Target, a surface-adhesin E family protein from Sphingomonas: MLSYFAAIALSLTNAAAADSDWYYVDADSKGSNITFIDKGSIRTNAGGFTEAAMFSVLAQDEEGVSAYRFIVEFDCPANRSHLMTGEMFDSALKSDGPSDMGVEWEGTDPGTQGETILKFVCSKGASAPDSKSLGAAFPLAKGRAILAERAAKKGS

Starting design, a 66-residue minibinder: LKIYRMKKFLEEELGFEIDFTGVFIELIKEFKKIKYEDLTPEQKEAYKDILEYAKDNPEVLEELKK

Co-folded model of the target and the binder:
């Protein structure tokens, strides 16, 4: 009986995120956030840049925000990125829709999550061969579970 | 404040080098309509960031002076 409720819930979330394939990429060392890339979204766009969707999950809600989704494009040879759209999600994955983040291209600082994300997208995941598919659903619950597990290890 | 909040997350937490010029110019235009003491704590935080950014960014400094 209980298992069919889980299957129904998974079917609903899977339909909303069809063709997505989320992979863990990096997390803040203080355990405040964790970032995933939709490997199924990685493509060369019309401008010749490598485009991907990323999903950053917060350990704690901040003014009603539980996660961000960004569409980002990378100039991989130049190590530069352009944040195309940004979107805020609450804990129920409700969103007001994406916002245009502007036209500016940015560098990435060495040793940051941004550099790790760029390397993952530009290598189509080869930079993190141990990362595994998390499936098509937005990994809000999974991201929070990973952050909570890491916090519990520090406190034990 | 939505775009500012997202850009701030990208810079502070993820380490992207973010260009705040456009969003700060828009925020300045909005903040001029409000007394400083009536700004929310988040708006006051953004205003502090704007002042620091303007020191090296004359486009933003010019908007503050209007």
């Amino acid at each position: 009986m209980l298992s069919y409720f889980a299957a129904i819930a998974l079917s609903l979330t899977n339909a909303a995120a069809a063709d997505s394939d989320w992979y863990y990429v990096d997390a803040d060392s203080k355990g405040s956030n964790i970032t995933f890339i939709d490997k199924g979204s990685i493509r060369t766009n019309a401008g010749g840049f490598t485009e991907a969707a990323m999903f950053s999950v917060l350990a704690q809600d901040e003014e009603g925000v539980s996660a961000y989704r960004f569409i980002v494009e990378f100039d991989c040879p130049a190590n530069r990125s352009h944040l195309m759209t940004g979107e805020m999600f609450d804990s129920a994955l409700k969103s007001d829709g994406p916002s245009d983040m502007g036209v500016e291209w940015e560098g990435t600082d060495p040793g940051t999550q941004g550099e790790t994300i760029l390397k993952f997208v530009c290598s189509k995941g080869a930079s993190a061969p141990d990362s595994k598919s998390l499936g098509a659903a937005f990994p809000l619950a999974k991201g929070r579970a990973i952050l909570a597990e890491r916090a519990a290890k520090k406190g034990s | 404040l939505k775009i500012y909040r997202m850009k701030k997350f990208l810079e502070e937490e993820l380490g992207f080098e973010i260009d705040f010029t456009g969003v700060f110019i828009e925020l300045i235009k909005e903040f001029k309509k409000i007394k400083y003491e009536d700004l929310t704590p988040e708006q006051k935080e953004a205003y502090k960031d704007i002042l620091e950014y303007a020191k090296d960014n004359p486009e933003v400094l010019e908007e503050l002076k209007k």

The site centres on target strands bearing Y68, F70, L83 and M88. It is bordered by a helix carrying Q113 and G114 and by loops rich in acidic residues, including E63, D96, E106 and D109. The binder lays its first helix across the strands, and the loop that follows runs beside target residues 106 to 109. All structures described here, and the effects of every sequence change, are computed rather than measured. Each variant is made from the running best, initially the starting design, and compared with it.

The predicted binding verdict for M6→Q in the binder is much worse. In the first helix, M6 lies against target Y68, F70, G86, E87, M88 and M101. With glutamine, the complex cannot be modelled reliably. A polar amide is probably a poor match for this largely nonpolar pocket, and methionine stays.

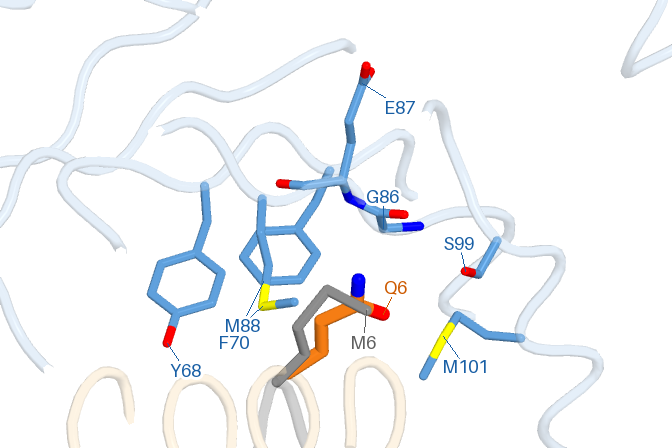
M6→Q near target Y68, F70, M88 and M101, with the old side chain in gray, the new one in orange and target residues in blue. In every panel, a dashed line is a polar contact in that particular model; the text counts only contacts that most of the models share.

Given L10→H, predicted binding to the target stays about level. Histidine keeps the leucine's contacts with target F70 and L83 and also reaches M54, while binder K2 loses its hydrogen bonds to target G97 and S99. The position seems to have room for a ring, but this one brings no net benefit and is not kept.

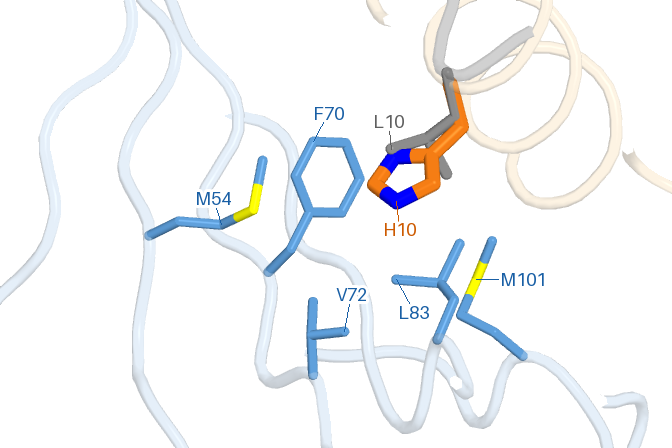
L10→H near target M54, F70 and L83.

Should the binder carry K2→Y, its affinity is expected to hold steady. Both side chains rest on target M88, and tyrosine exchanges the lysine's hydrogen bonds to G97 and S99 for one to D96. The trade appears even, suggesting that a positive charge is dispensable here. The running best is unchanged.

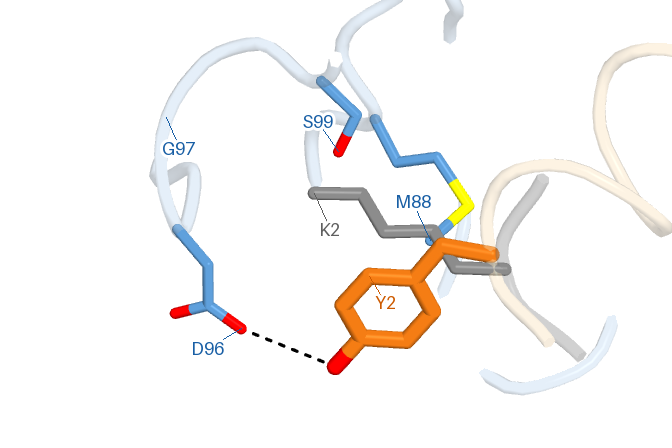
K2→Y near target M88, D96, G97 and S99.

The L14→M variant is predicted to bind much like the running best. At the end of the first helix, L14 touches target Q113 and shares a backbone hydrogen bond with G114. Methionine preserves both, extends to T35, M54 and I117, and adds a backbone hydrogen bond to T112. The wider contact does not translate into a gain, and leucine is retained.

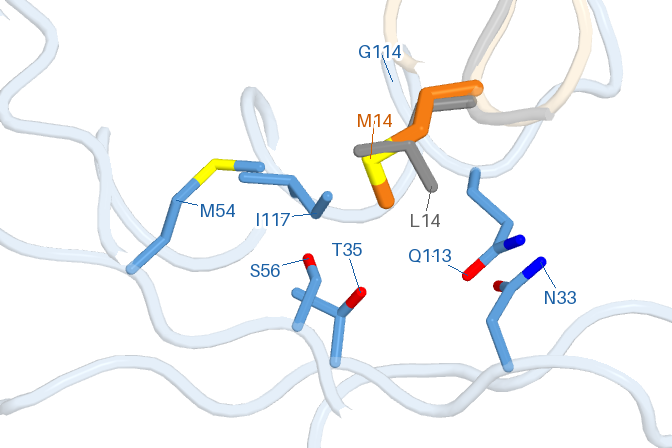
L14→M near target T35, M54, Q113, G114 and I117.

With L10→Y, the binder is predicted to grip the target better. Tyrosine still covers target F70 and L83, but also reaches V72 and forms a hydrogen bond with S81. Nearby, binder F16 gains contact with target F74. A large ring with a polar tip plausibly suits a hydrophobic patch edged by a serine, reaching partners that leucine and histidine miss. This variant becomes the running best.

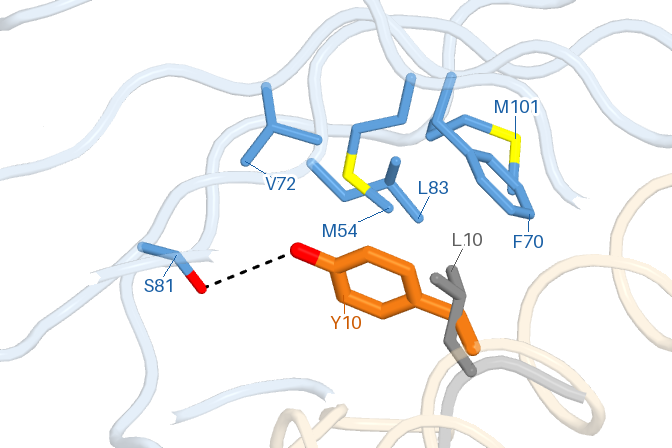
L10→Y near target F70, V72, S81 and L83.

For K7→R together with E17→M, the computed verdict is worse binding. Arginine touches target M101 and V103 but lacks the lysine's hydrogen bond to the M101 backbone. In the binder's loop, methionine removes a negative charge near target E106 and D109, yet keeps only the main-chain pairing with G107, losing the glutamate's additional hydrogen bond there. Either loss could be responsible, and neither replacement is kept.

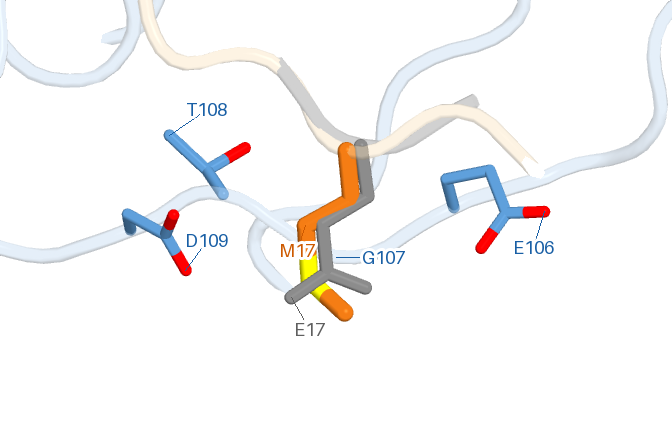
E17→M near target E106, G107 and D109.

Modelled binding, given G15→A, is essentially unchanged. The glycine at the start of the binder's loop forms a backbone hydrogen bond with target D109, whereas alanine touches T112 instead. Binder Y10 loses its bond to target S81, while binder L14 and I18 pick up target F70 and L83, respectively. These shifts may offset one another, and glycine remains.

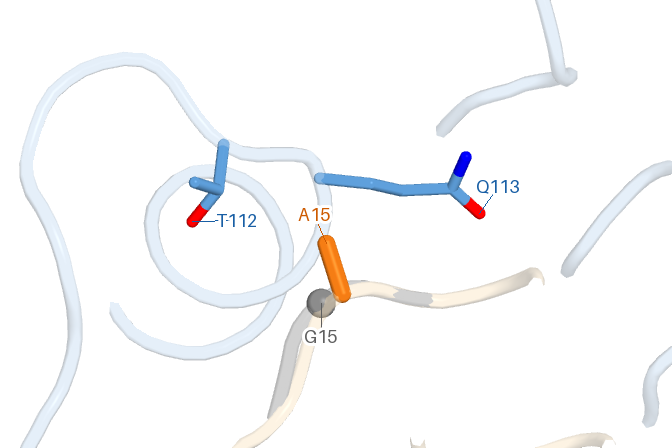
G15→A near target T112 and Q113.

If the binder carries E17→Q, its predicted affinity rises. Glutamate places a negative charge beside target E106 and D109. Glutamine, similar in shape but neutral, preserves the hydrogen bonds to G107, lies against E106 and forms a new hydrogen bond with D109. The gain probably comes from relieving repulsion while keeping a polar side chain that can donate to the acidic loop. Q17 joins Y10 in the running best.

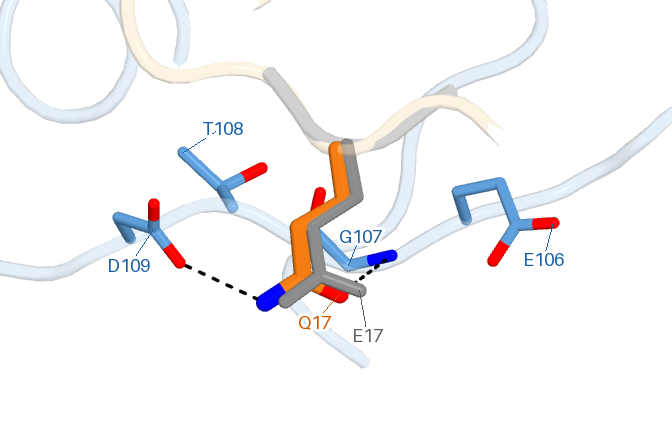
E17→Q near target E106, G107 and D109.

The variant combining K7→A and Y10→K is predicted to be a far weaker binder than the running best. It yields no dependable structure of the complex, so its contacts cannot be read. Alanine removes the side chain that bonds to target M101, and lysine puts a charge where the tyrosine ring covers target F70, V72 and L83. Burying that charge is likely to be costly, although this pair alone cannot assign the blame. Both are discarded.

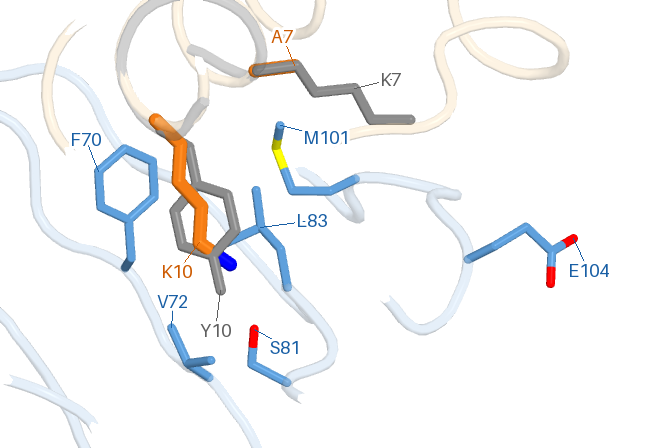
Y10→K and K7→A near target F70, V72, L83 and M101.

With the reversion Y10→L, the modelled grip on the target weakens. Leucine holds F70 and L83 but gives up V72 and the hydrogen bond to S81. New polar contacts from binder K2 and K7 evidently do not compensate. The advantage of tyrosine thus persists alongside Q17, and it stays.

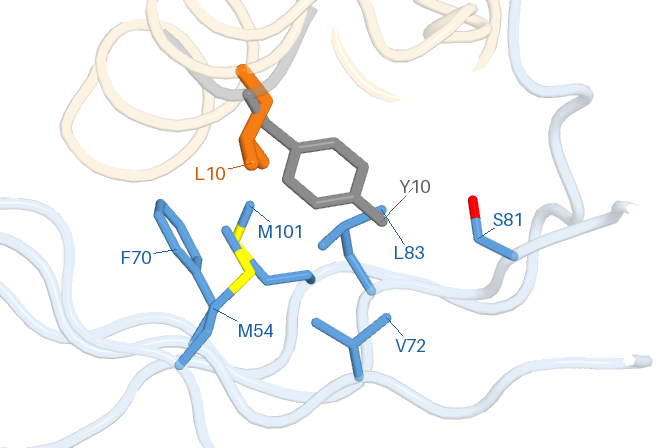
Y10→L near target F70, V72, S81 and L83.

The predicted verdict on L14→V is a large loss of binding. Valine keeps the backbone bond to target G114 and touches M54, but loses Q113 and the leucine's backbone bond to T112. Binder Y10, G15 and F16 also lose their links to target S81, D109 and T108, respectively. Since methionine is tolerated, the likely problem is valine's short, β-branched side chain, which may unsettle the junction between helix and loop. L14 is kept.

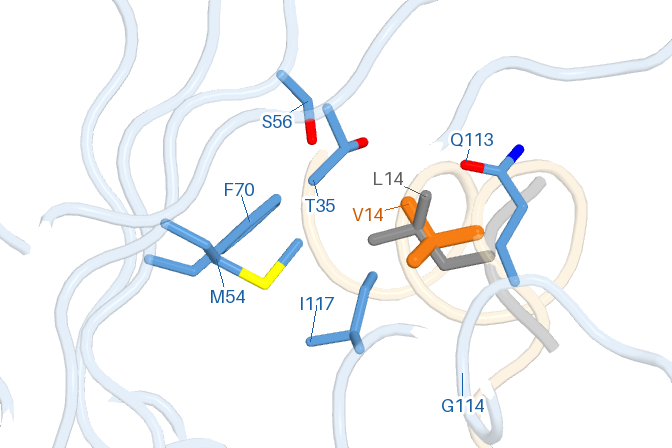
L14→V near target M54, Q113 and G114.

Given K7→R and Y10→H, expected binding drops sharply. No trustworthy arrangement of the two chains emerges. Histidine roughly matched leucine earlier, so it probably forfeits the tyrosine's advantage, and R7 has already appeared in a weaker variant. The known contacts do not account for so large a fall, and the replacements cannot be separated. Neither is adopted.

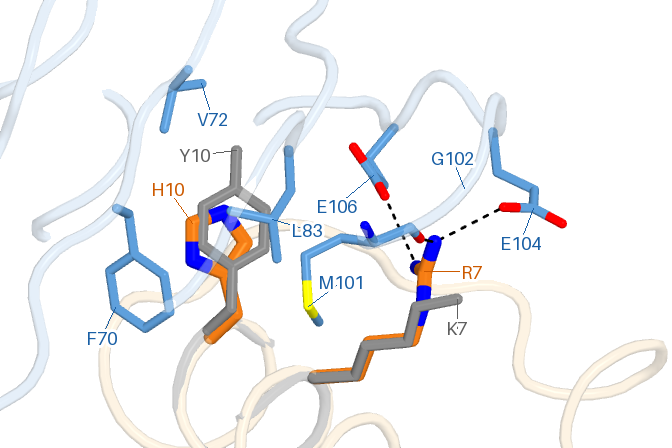
Y10→H and K7→R near target F70, V72, L83 and M101.

Should the binder carry both K7→A and E42→L, its affinity is predicted to rise. Alanine only grazes target M101, giving up the lysine's hydrogen bond. In the binder's third helix, E42 has no persistent target contact, and leucine merely brushes target E63. Elsewhere, binder R5 bonds to the backbone of target E62 and binder I18 meets target V103.

Removing an acid near E63 might help, but the contacts explain little and neither replacement can be credited alone. The result does suggest that K10 was the main liability in the earlier pair containing A7. Both replacements enter the running best.

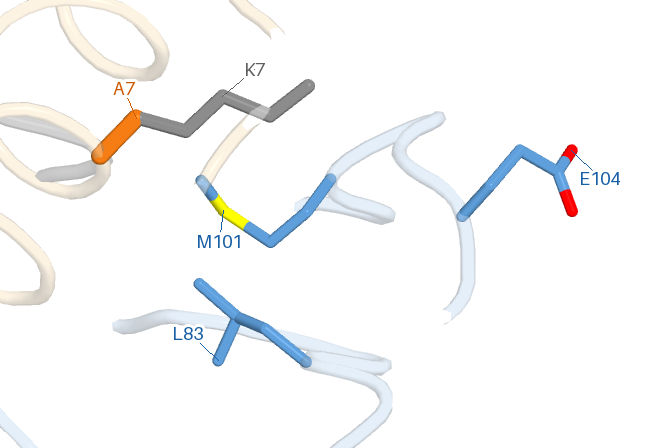
K7→A near target L83, M101 and E104.

The variant with R5→F and D19→F is computed to bind more weakly than the running best. F5 cannot make the arginine's hydrogen bond to the target E62 backbone and only skims Y68 and M88. F19 rests against target E106, removing a like-charge pairing. Losing arginine beside an acidic loop may outweigh that relief, though the two effects are not isolated. The pair is dropped.

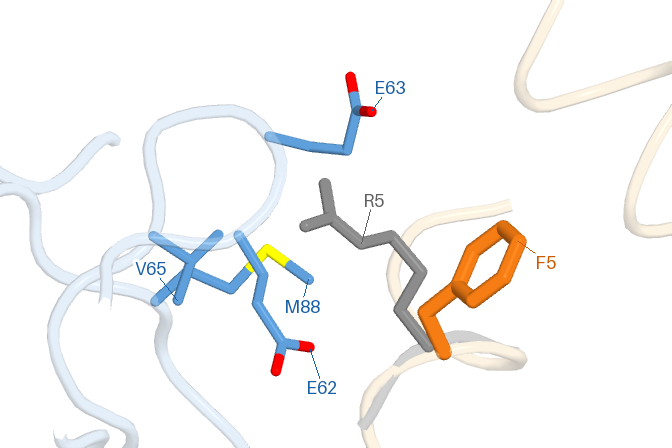
R5→F near target E62, E63, V65 and M88.

With K2→F and F16→T, the binder is expected to hold the target far less well. F2 still touches target M88 but lacks the salt bridge that K2 now makes with D96. Binder F16 nestles among target M54, F74, S81, T108, G114 and I117, whereas threonine contacts only E106. Backbone bonds to target T112 and D109 also disappear. Because an aromatic residue was tolerated at position 2 earlier, the vacated F16 pocket is the likelier cause. Neither replacement is carried forward.

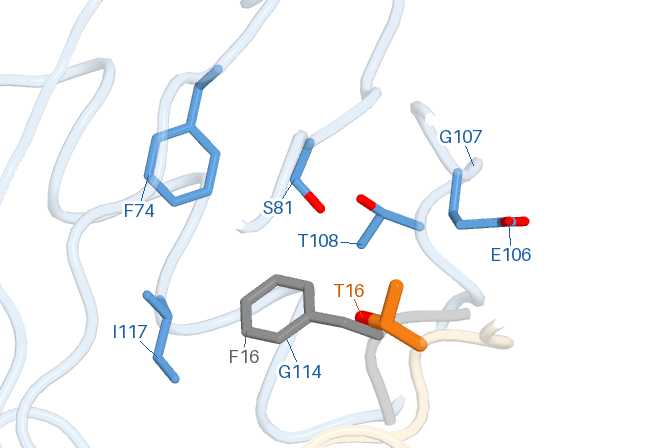
F16→T near target F74, S81, E106, G114 and I117.

For Q17→Y, the modelled verdict is weaker binding. Tyrosine lies against target E106 but loses the glutamine's hydrogen bonds to G107 and D109, and neighbouring binder L14 and G15 lose backbone bonds to target T112 and D109. The bulky ring probably pushes the two loops out of register. Glutamine is retained.

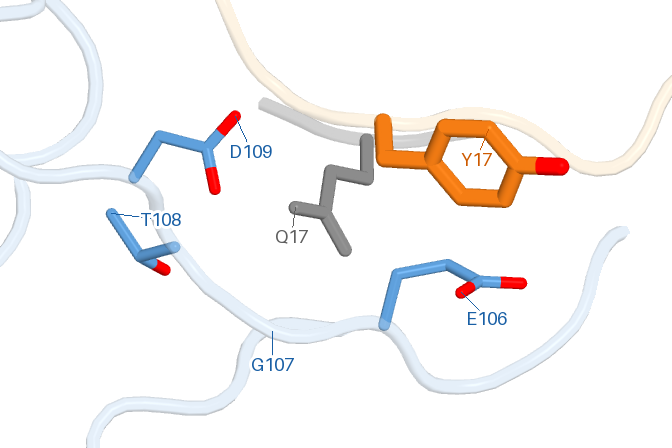
Q17→Y near target E106, G107 and D109.

The best design overall carries K7→A, L10→Y, E17→Q and E42→L. Its interface is modelled with confidence, and it is predicted to bind far better than the starting design.

Final design: LKIYRMAKFYEEELGFQIDFTGVFIELIKEFKKIKYEDLTPLQKEAYKDILEYAKDNPEVLEELKK

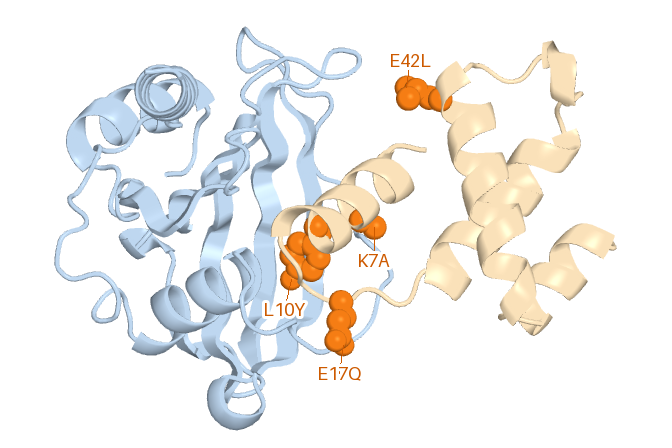
The final complex, with the target in pale blue, the binder in pale orange and side chains that differ from the start as orange spheres.

The predictions favor a binder that covers the target's strands with large hydrophobic side chains and meets its acidic loops with hydrogen-bond donors. The core comprises binder M6 between target Y68 and M88, Y10 over target F70, V72 and L83 with its hydroxyl at S81, and F16 beside target F74 and I117. Binder F9 also lies on the strands but is untested. Position 14 accepts leucine or methionine, and position 17 does best with neutral glutamine facing target G107 and D109.

At the periphery, position 2 tolerates tyrosine and position 15 alanine, while A7 and L42 are favored as a pair. The changes to avoid are glutamine at 6, valine at 14, and an acid or bulky ring at 17. Evidence from paired replacements also argues against a charge at 10, a small side chain at 16 and, more tentatively, arginine at 7 or its removal from 5.